A tryptophan, the only one in the binding site, lay on a helical surface that also offered phenylalanines, a tyrosine and patches of both charges. That surface belonged to the target, a sigma-70 family RNA polymerase sigma factor from Corynebacterium, or possibly one domain of it.

The target sequence was MTVFSLPGSRKREFSRLFREHYPAVLAYLRRRVPPSHAEELAADVFERAWSGFDSVRGTPLPWLYGIARNVMREFYRTRRETENLDDHELESYAGYDAVDLSLDISEAFLRLPSAEQEILTLHAWEGLDHPEIAEVLGISRTNVRVRLHRARTHLSELTGESDV

The starting design, a 77-residue minibinder, was EMTVEELKKELEDFYEFLKEVVEEFLKDDGIKRSAEQFLESLKKELDEADSMEALKRLHVKFREFFIGLPRAIFSQD

Predicted starting complex, target first:
């Protein structure tokens, strides 16, 4: 067995990943949850990430977005149970700031199924490529390509429908 | 289901992460010293904790400290 990690190197590696990626994770959450909760959820993301950190993981940011996705889904599940929100309010990404969407497509976008909204925003807002989206969503890269194409097509149809 | 020993170890690991973040990224000597002193007080409580309730209360304290830490780090820039 070779000693490729010195004592303390794990916490230094992760503290630097935290410093580097905290703004991106916070931005991900700010775009999807009420502003008053984004910092709390971002802290939760990094606490969980630290607990599960292995220094030989793949690309760090998609992995962190995967944790953030889970934290966000738990937040909305708990919020539904605590605040008596009905199911249709939770099925839209209700925390999305309308300012981040163009006026032409905001109504059409909100009519998309939540899974299509999610994959579109991972690509358009976080700038993730197909392998990165696959990691966040836990699906194959081929599946990402198909789903992303389908979501774009559906959005286009709904945007044209609104024009009529 | 987490045991007392498991939660205590997780909080010890979290403390080590927080200590590293404070040491590496807080620039102001006064703020850094204050944060280090607060973390050391939590570590003392952690060393003495022997119940699930005490550890859960400590977890809240560690978490509240961590929630505020990025604001301190990024406001220096």
């Amino acid at each position: 067995m070779t000693v490729f990690s010195l004592p303390g190197s794990r916490k230094r590696e992760f503290s630097r990943l935290f410093r580097e990626h905290y703004p991106a994770v916070l931005a991900y959450l700010r775009r999807r949850v009420p502003p008053s909760h984004a910092e709390e959820l971002a802290a939760d993301v990094f606490e969980r990430a630290w607990s599960g950190f292995d220094s030989v993981r793949g690309t760090p940011l998609p992995w962190l977005y995967g944790i953030a996705r889970n934290v966000m889904r738990e937040f909305y599940r708990t919020r539904r149970e605590t605040e008596n929100l009905d199911d249709h309010e939770l099925e839209s990404y209700a925390g999305y700031d309308a300012v981040d969407l163009s006026l032409d497509i905001s109504e059409a976008f909100l009519r998309l199924p939540s899974a299509e909204q999610e994959i579109l925003t991972l690509h358009a807002w976080e700038g993730l490529d197909h392998p990165e989206i696959a990691e966040v969503l836990g699906i194959s890269r081929t599946n990402v390509r198909v789903r992303l194409h389908r979501a774009r097509t559906h959005l286009s149809e709904l945007t044209g429908e609104s024009d009529v | 289901e987490m045991t007392v020993e498991e939660l205590k170890k997780e909080l010890e690991d979290f403390y080590e992460f927080l200590k590293e973040v404070v040491e590496e990224f807080l620039k102001d000597d006064g703020i850094k010293r204050s944060a280090e002193q607060f973390l050391e007080s939590l570590k003392k409580e952690l060393d003495e904790a022997d119940s699930m309730e005490a550890l859960k209360r400590l977890h809240v304290k560690f978490r509240e400290f961590f929630i505020g830490l990025p604001r301190a780090i990024f406001s220096q820039d």

All structures were predicted, and every effect on binding was computed from them rather than measured. The binder met the target with its first and third helices. The first ran past target Trp50, Phe18 and a basic stretch that included Lys11, Arg12 and Arg19. The third faced target Phe18, Tyr22 and acidic residues from Glu39 to Glu47. Each variant carried one substitution in the binder and was compared with the best design so far.

With p.Arg71Asn, computed binding went down sharply. Binder Arg71, on the third helix, had formed a salt bridge with target Glu39, and the variant yielded no reliably placed complex. Asparagine is shorter and uncharged, so the loss of that pairing was a plausible cause.

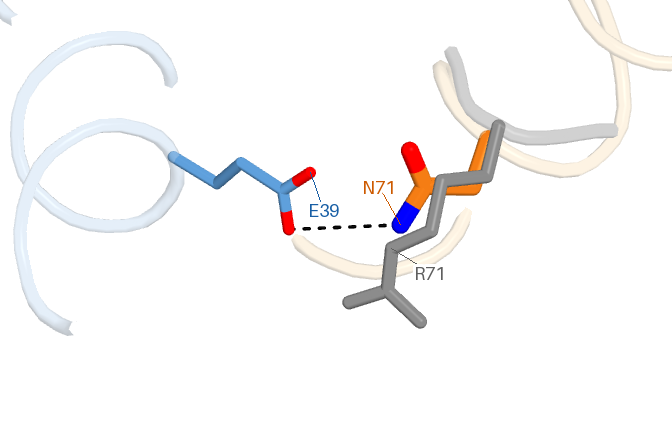
The p.Arg71Asn substitution beside target Glu39, with the old side chain in gray, the new one in orange and the target in blue. Each close-up shows one of several predicted models, with close polar atoms joined by dashes; the discussion ignores those that don't recur across predictions.

The substitution p.Phe25Leu was favored by the calculation. On the first helix, the phenylalanine had rested against target Ser15, Arg16 and Arg19. Leucine kept Arg19 and reached Phe18, perhaps making a better hydrophobic fit. That gain came even though binder Glu24 lost its hydrogen bond to target Ser15 and its salt bridge to Arg16. This variant became the best design so far.

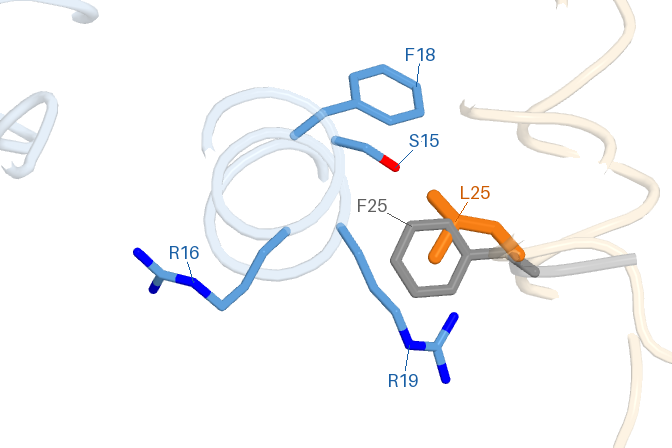
Position 25 in p.Phe25Leu, with target Ser15, Arg16, Phe18 and Arg19.

For p.Phe14Trp, computed binding dropped a long way. Both rings at this first-helix position leaned on target Glu47, so the larger one found no new partner. Meanwhile binder Arg63 lost a salt bridge to Glu47, and binder Glu10 came close to that same negative charge. The extra bulk may have disturbed the neighboring charge pairing.

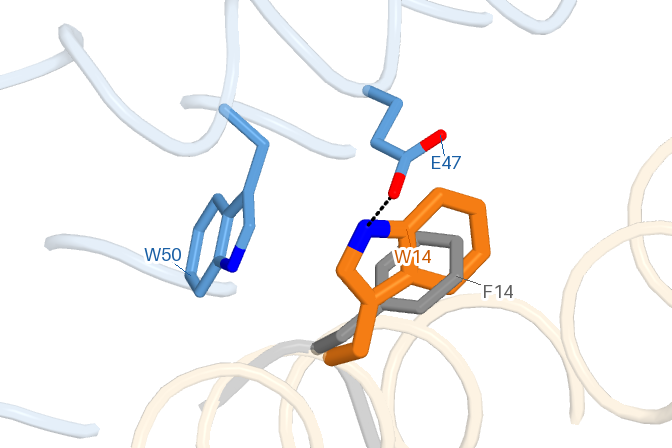
The p.Phe14Trp substitution near target Glu47 and Trp50.

Next, p.Phe74Met was strongly disfavored by the calculation. Binder Phe74, late in the third helix, had covered target Arg19, Tyr22 and Pro23. With methionine, the prediction settled on no trustworthy arrangement. In this background, a flexible chain may have been a poor replacement for a broad, rigid ring.

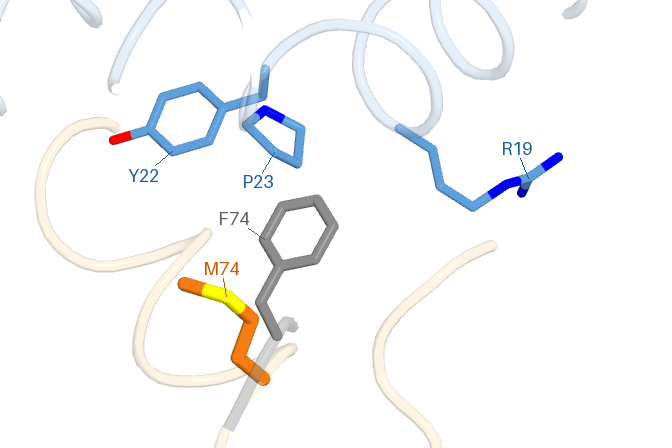
Target Arg19, Tyr22 and Pro23 around p.Phe74Met.

The p.Leu25Glu variant sent computed binding far down. Glutamate made a salt bridge with target Arg19 but gave up the leucine's contact with Phe18. A carboxylate is costly to strip of water, and here the new ion pair may not have repaid that cost.

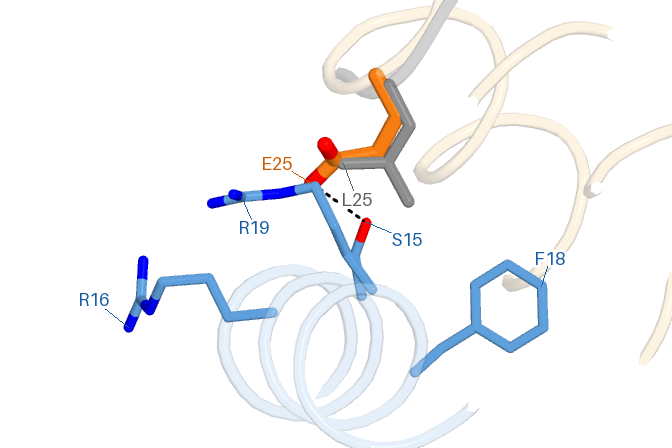
The p.Leu25Glu substitution among target Ser15, Arg16, Phe18 and Arg19.

With p.Pro70Ala, computed binding went up. Alanine touched target Tyr22 just as proline had, but the surroundings shifted: binder Phe66 gained Tyr22, Leu25 gained Ser15 and Arg63 lay against Asp44, while Ile67 left Glu40. Proline cannot donate a helical backbone hydrogen bond, so alanine probably let the third helix sit more comfortably. The best design so far now carried p.Phe25Leu + p.Pro70Ala.

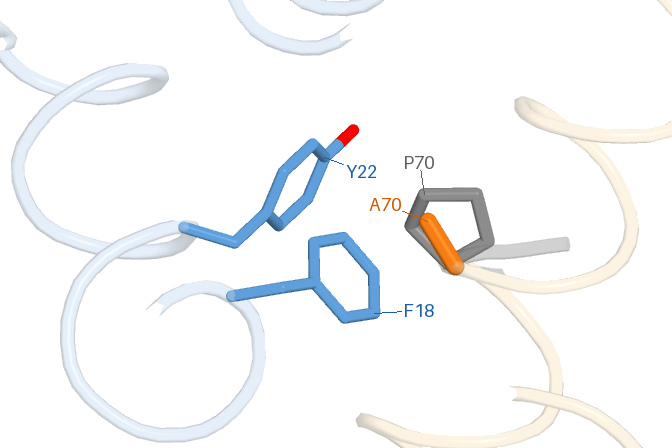
Position 70 in p.Pro70Ala, with target Phe18 and Tyr22.

The calculation heavily disfavored p.Phe66Tyr. Binder Phe66, on the third helix, had nestled among target Phe18, Tyr22, Ala43 and Phe46. Tyrosine retained only Phe18 and Ala43, and binder Val21 also lost hold of target Phe18. The added hydroxyl apparently had neither room nor a hydrogen-bond partner in this nonpolar hollow.

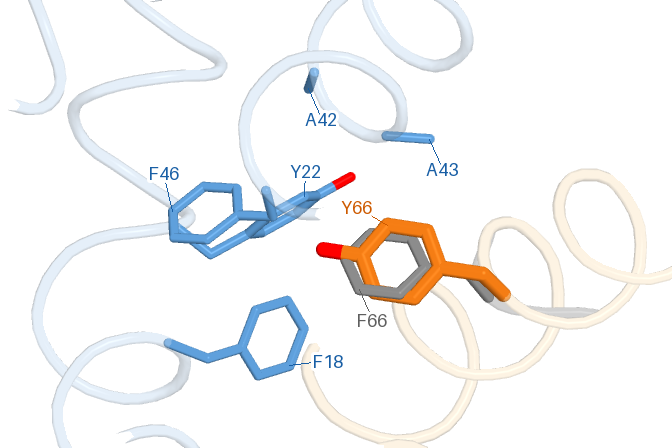
The p.Phe66Tyr substitution amid target Phe18, Tyr22, Ala42, Ala43 and Phe46.

Tried again, now alongside Ala70, p.Phe14Trp left computed binding about level. This time the indole reached target Phe46 and Trp50 as well as Glu47, while binder His59 stopped leaning on Glu47. The extra contacts brought no net benefit, and phenylalanine stayed. The two backgrounds differed only at position 70, which suggested that one helix could alter what the other tolerated.

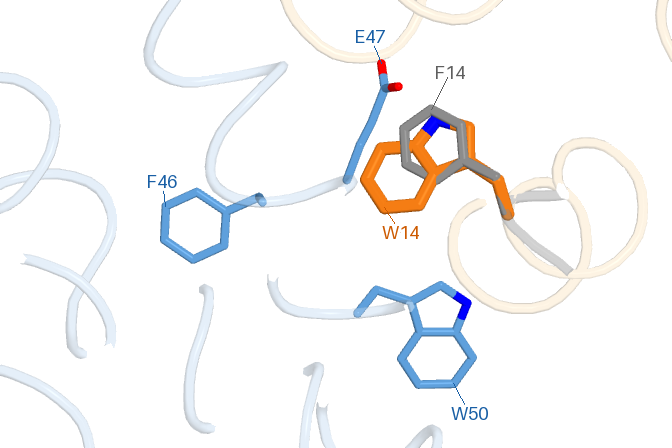
Target Phe46, Glu47 and Trp50 beside p.Phe14Trp.

The p.Arg63Lys substitution was neither favored nor disfavored by the calculation. From the third helix, arginine had formed salt bridges with target Asp44 and Glu47. Lysine paired with Glu40 and Asp44 instead and brushed Ala43. This acidic patch seemed to accept either positive side chain, and Arg63 was retained.

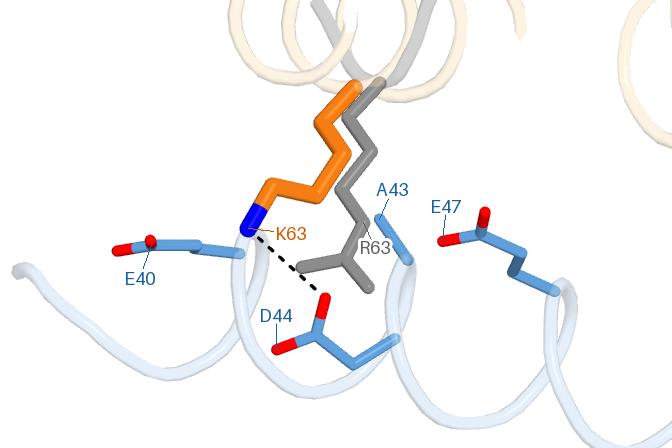
The p.Arg63Lys substitution facing target Glu40, Ala43, Asp44 and Glu47.

Under p.Phe14Asn, computed binding went down. Asparagine stayed against target Glu47 and added a hydrogen bond to it. That bond presumably could not make up for the nonpolar surface lost with the ring.

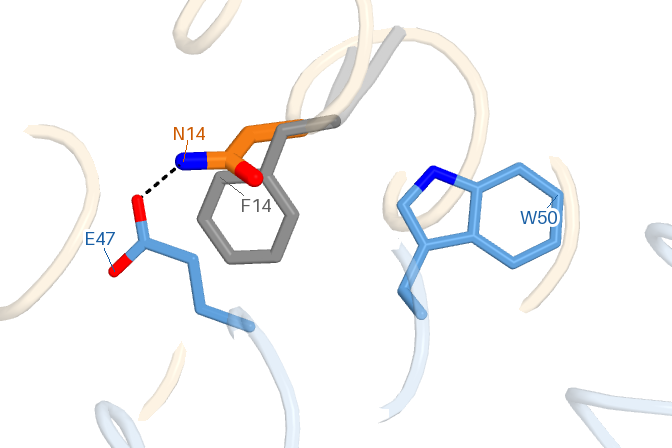
Position 14 in p.Phe14Asn, with target Glu47 and Trp50.

The variant p.Phe17Ser was disfavored by the calculation. Binder Phe17, on the first helix, had joined an aromatic cluster of target Phe14, Phe18 and Trp50. Serine still touched target Phe14 and Trp50 but fell short of Phe18, and binder Glu20 lost contact with target Arg12. So small a side chain probably left the cluster underfilled.

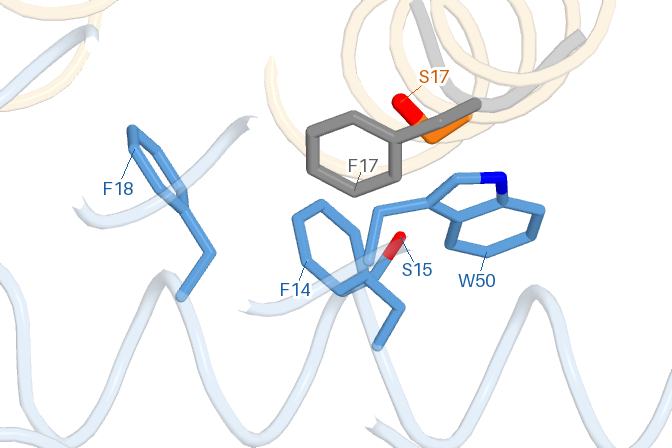
The p.Phe17Ser substitution near target Phe14, Ser15, Phe18 and Trp50.

After p.Ser51Glu, computed binding was essentially unchanged. This binder loop position made no lasting contact with the target as either residue, which fitted its indifference to the added charge. Serine was kept.

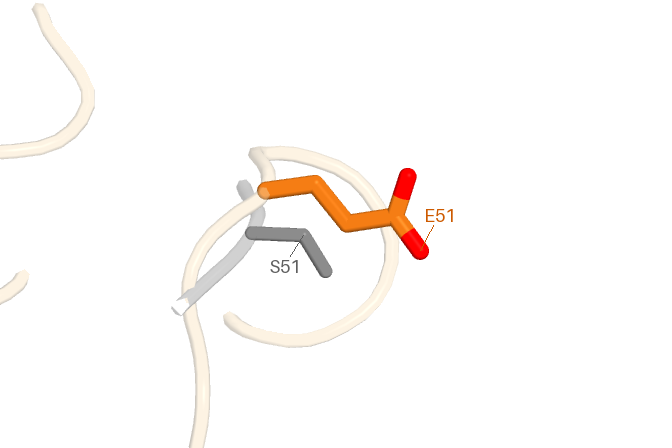
The p.Ser51Glu substitution, with no target residue near enough to draw.

Repeated in the Ala70 background, p.Phe74Met made little difference to computed binding. Methionine held target Tyr22 and Pro23 but let go of Phe18 and Arg19. Elsewhere, binder Ala70 picked up target Phe18, and binder Glu20 formed a salt bridge with Arg12, which may have compensated. The ring thus seemed less critical once the proline was gone, though Phe74 remained.

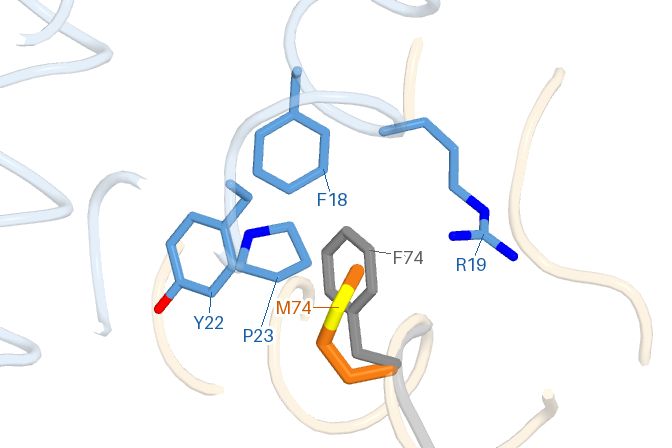
Target Phe18, Arg19, Tyr22 and Pro23 around p.Phe74Met.

With p.Ala70Asp, computed binding fell steeply. Alanine had sat against target Tyr22, whereas the aspartate variant could not be placed on the target with confidence. A likely reason was that it pushed a negative charge toward an aromatic surface, and aspartate is also a poor helix former.

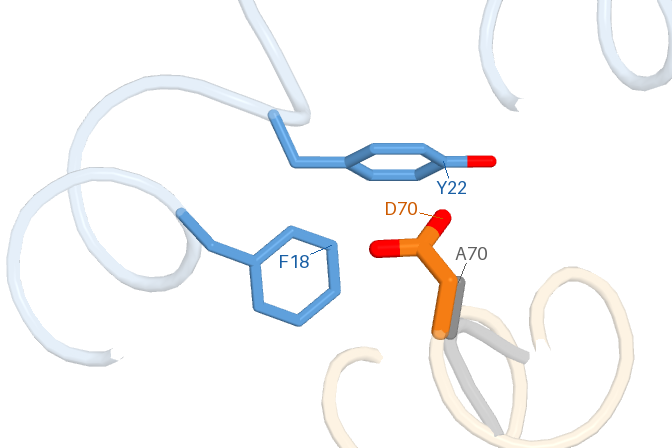
The p.Ala70Asp variant laid onto the earlier design's pose, with target Phe18 and Tyr22.

The calculation was indifferent to p.Glu23Ala. Although on the first helix, this position had no consistent contact with the target before or after. Binder Leu25 slipped off target Ser15 without evident cost, and the substitution was not kept.

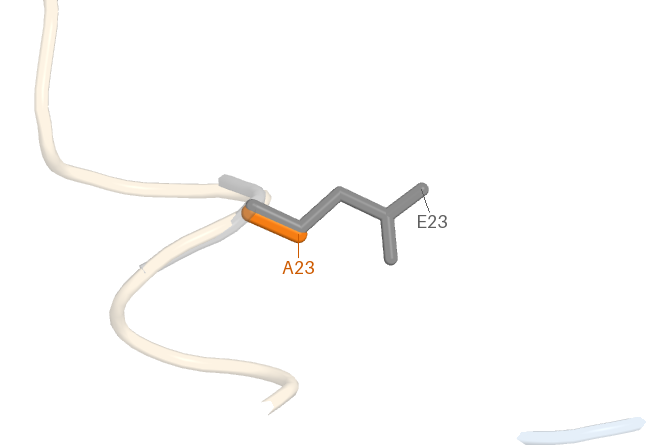
The p.Glu23Ala substitution, with no target residue within drawing range.

For p.Leu25Trp, computed binding held roughly steady. Leucine had touched target Ser15, Phe18 and Arg19. Tryptophan lay along Arg16 and Arg19 and hydrogen-bonded to Ser15, including its backbone, while binder Ala70 and Ile73 took up contact with Phe18. The position evidently had room for bulk, so smaller size alone was unlikely to explain leucine's earlier gain. Leucine stayed.

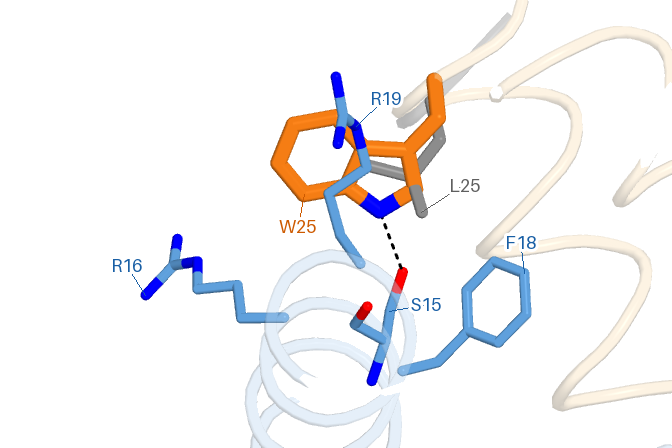
Position 25 in p.Leu25Trp, with target Ser15, Arg16, Phe18 and Arg19.

The p.Leu25Gln variant moved computed binding neither up nor down to any clear degree, and it was not adopted. Glutamine hydrogen-bonded to target Ser15 and Arg19, and binder Ile73 took up contact with the Phe18 it left behind. Polarity was therefore acceptable here, which pointed to charge as glutamate's problem. That inference was tentative, because glutamate had been tested with Pro70 still present.

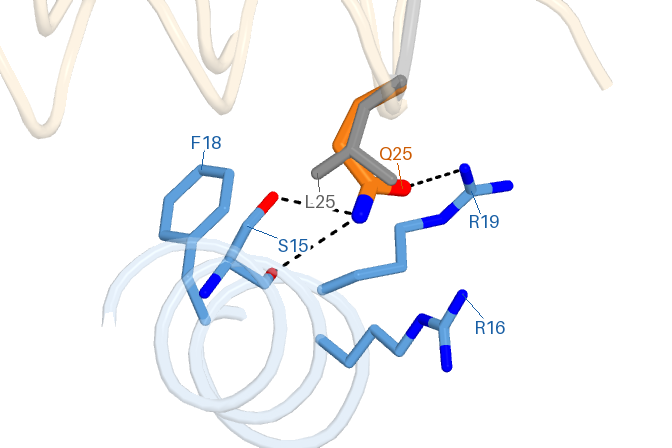
The p.Leu25Gln substitution among target Ser15, Arg16, Phe18 and Arg19.

The best design overall was p.Phe25Leu + p.Pro70Ala. Its computed binding was far above that of the starting design, and its interface was predicted with confidence.

Its sequence was EMTVEELKKELEDFYEFLKEVVEELLKDDGIKRSAEQFLESLKKELDEADSMEALKRLHVKFREFFIGLARAIFSQD

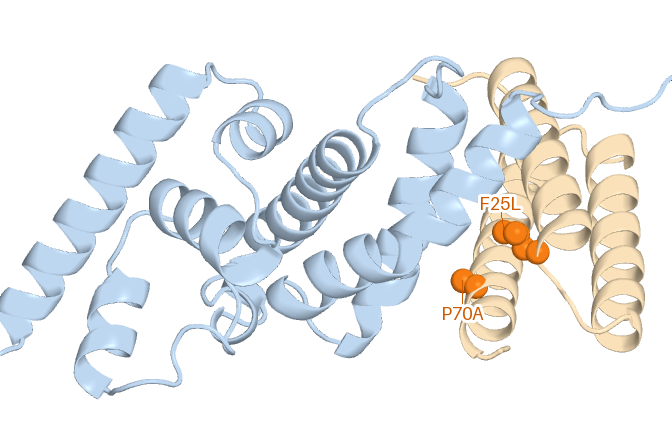
The whole final complex, with the target in pale blue, the binder in pale orange and the side chains from p.Phe25Leu + p.Pro70Ala as orange spheres.

Taken together, the predictions favored nonpolar cover for the target's aromatic residues, centered on Phe18. That meant phenylalanine at binder position 17, against target Phe14, Phe18 and Trp50, and phenylalanine at 66, in the hollow by Tyr22 and Phe46. They favored a small, helix-friendly alanine at 70 and leucine at 25, where tryptophan or glutamine did about as well. Phenylalanine was the dependable choice at 14 and 74, since tryptophan and methionine, respectively, were tolerated only with Ala70.

Along the acidic edge, the predictions favored arginine at binder position 71, opposite target Glu39, while either arginine or lysine served at 63. They disfavored proline or aspartate at 70, glutamate at 25, a hydroxyl on the ring at 66, and small polar residues at 14, 17 or 71. A new hydrogen bond or salt bridge did not by itself raise predicted binding, and the substitutions at 23 and 51, away from the interface, offered no gain.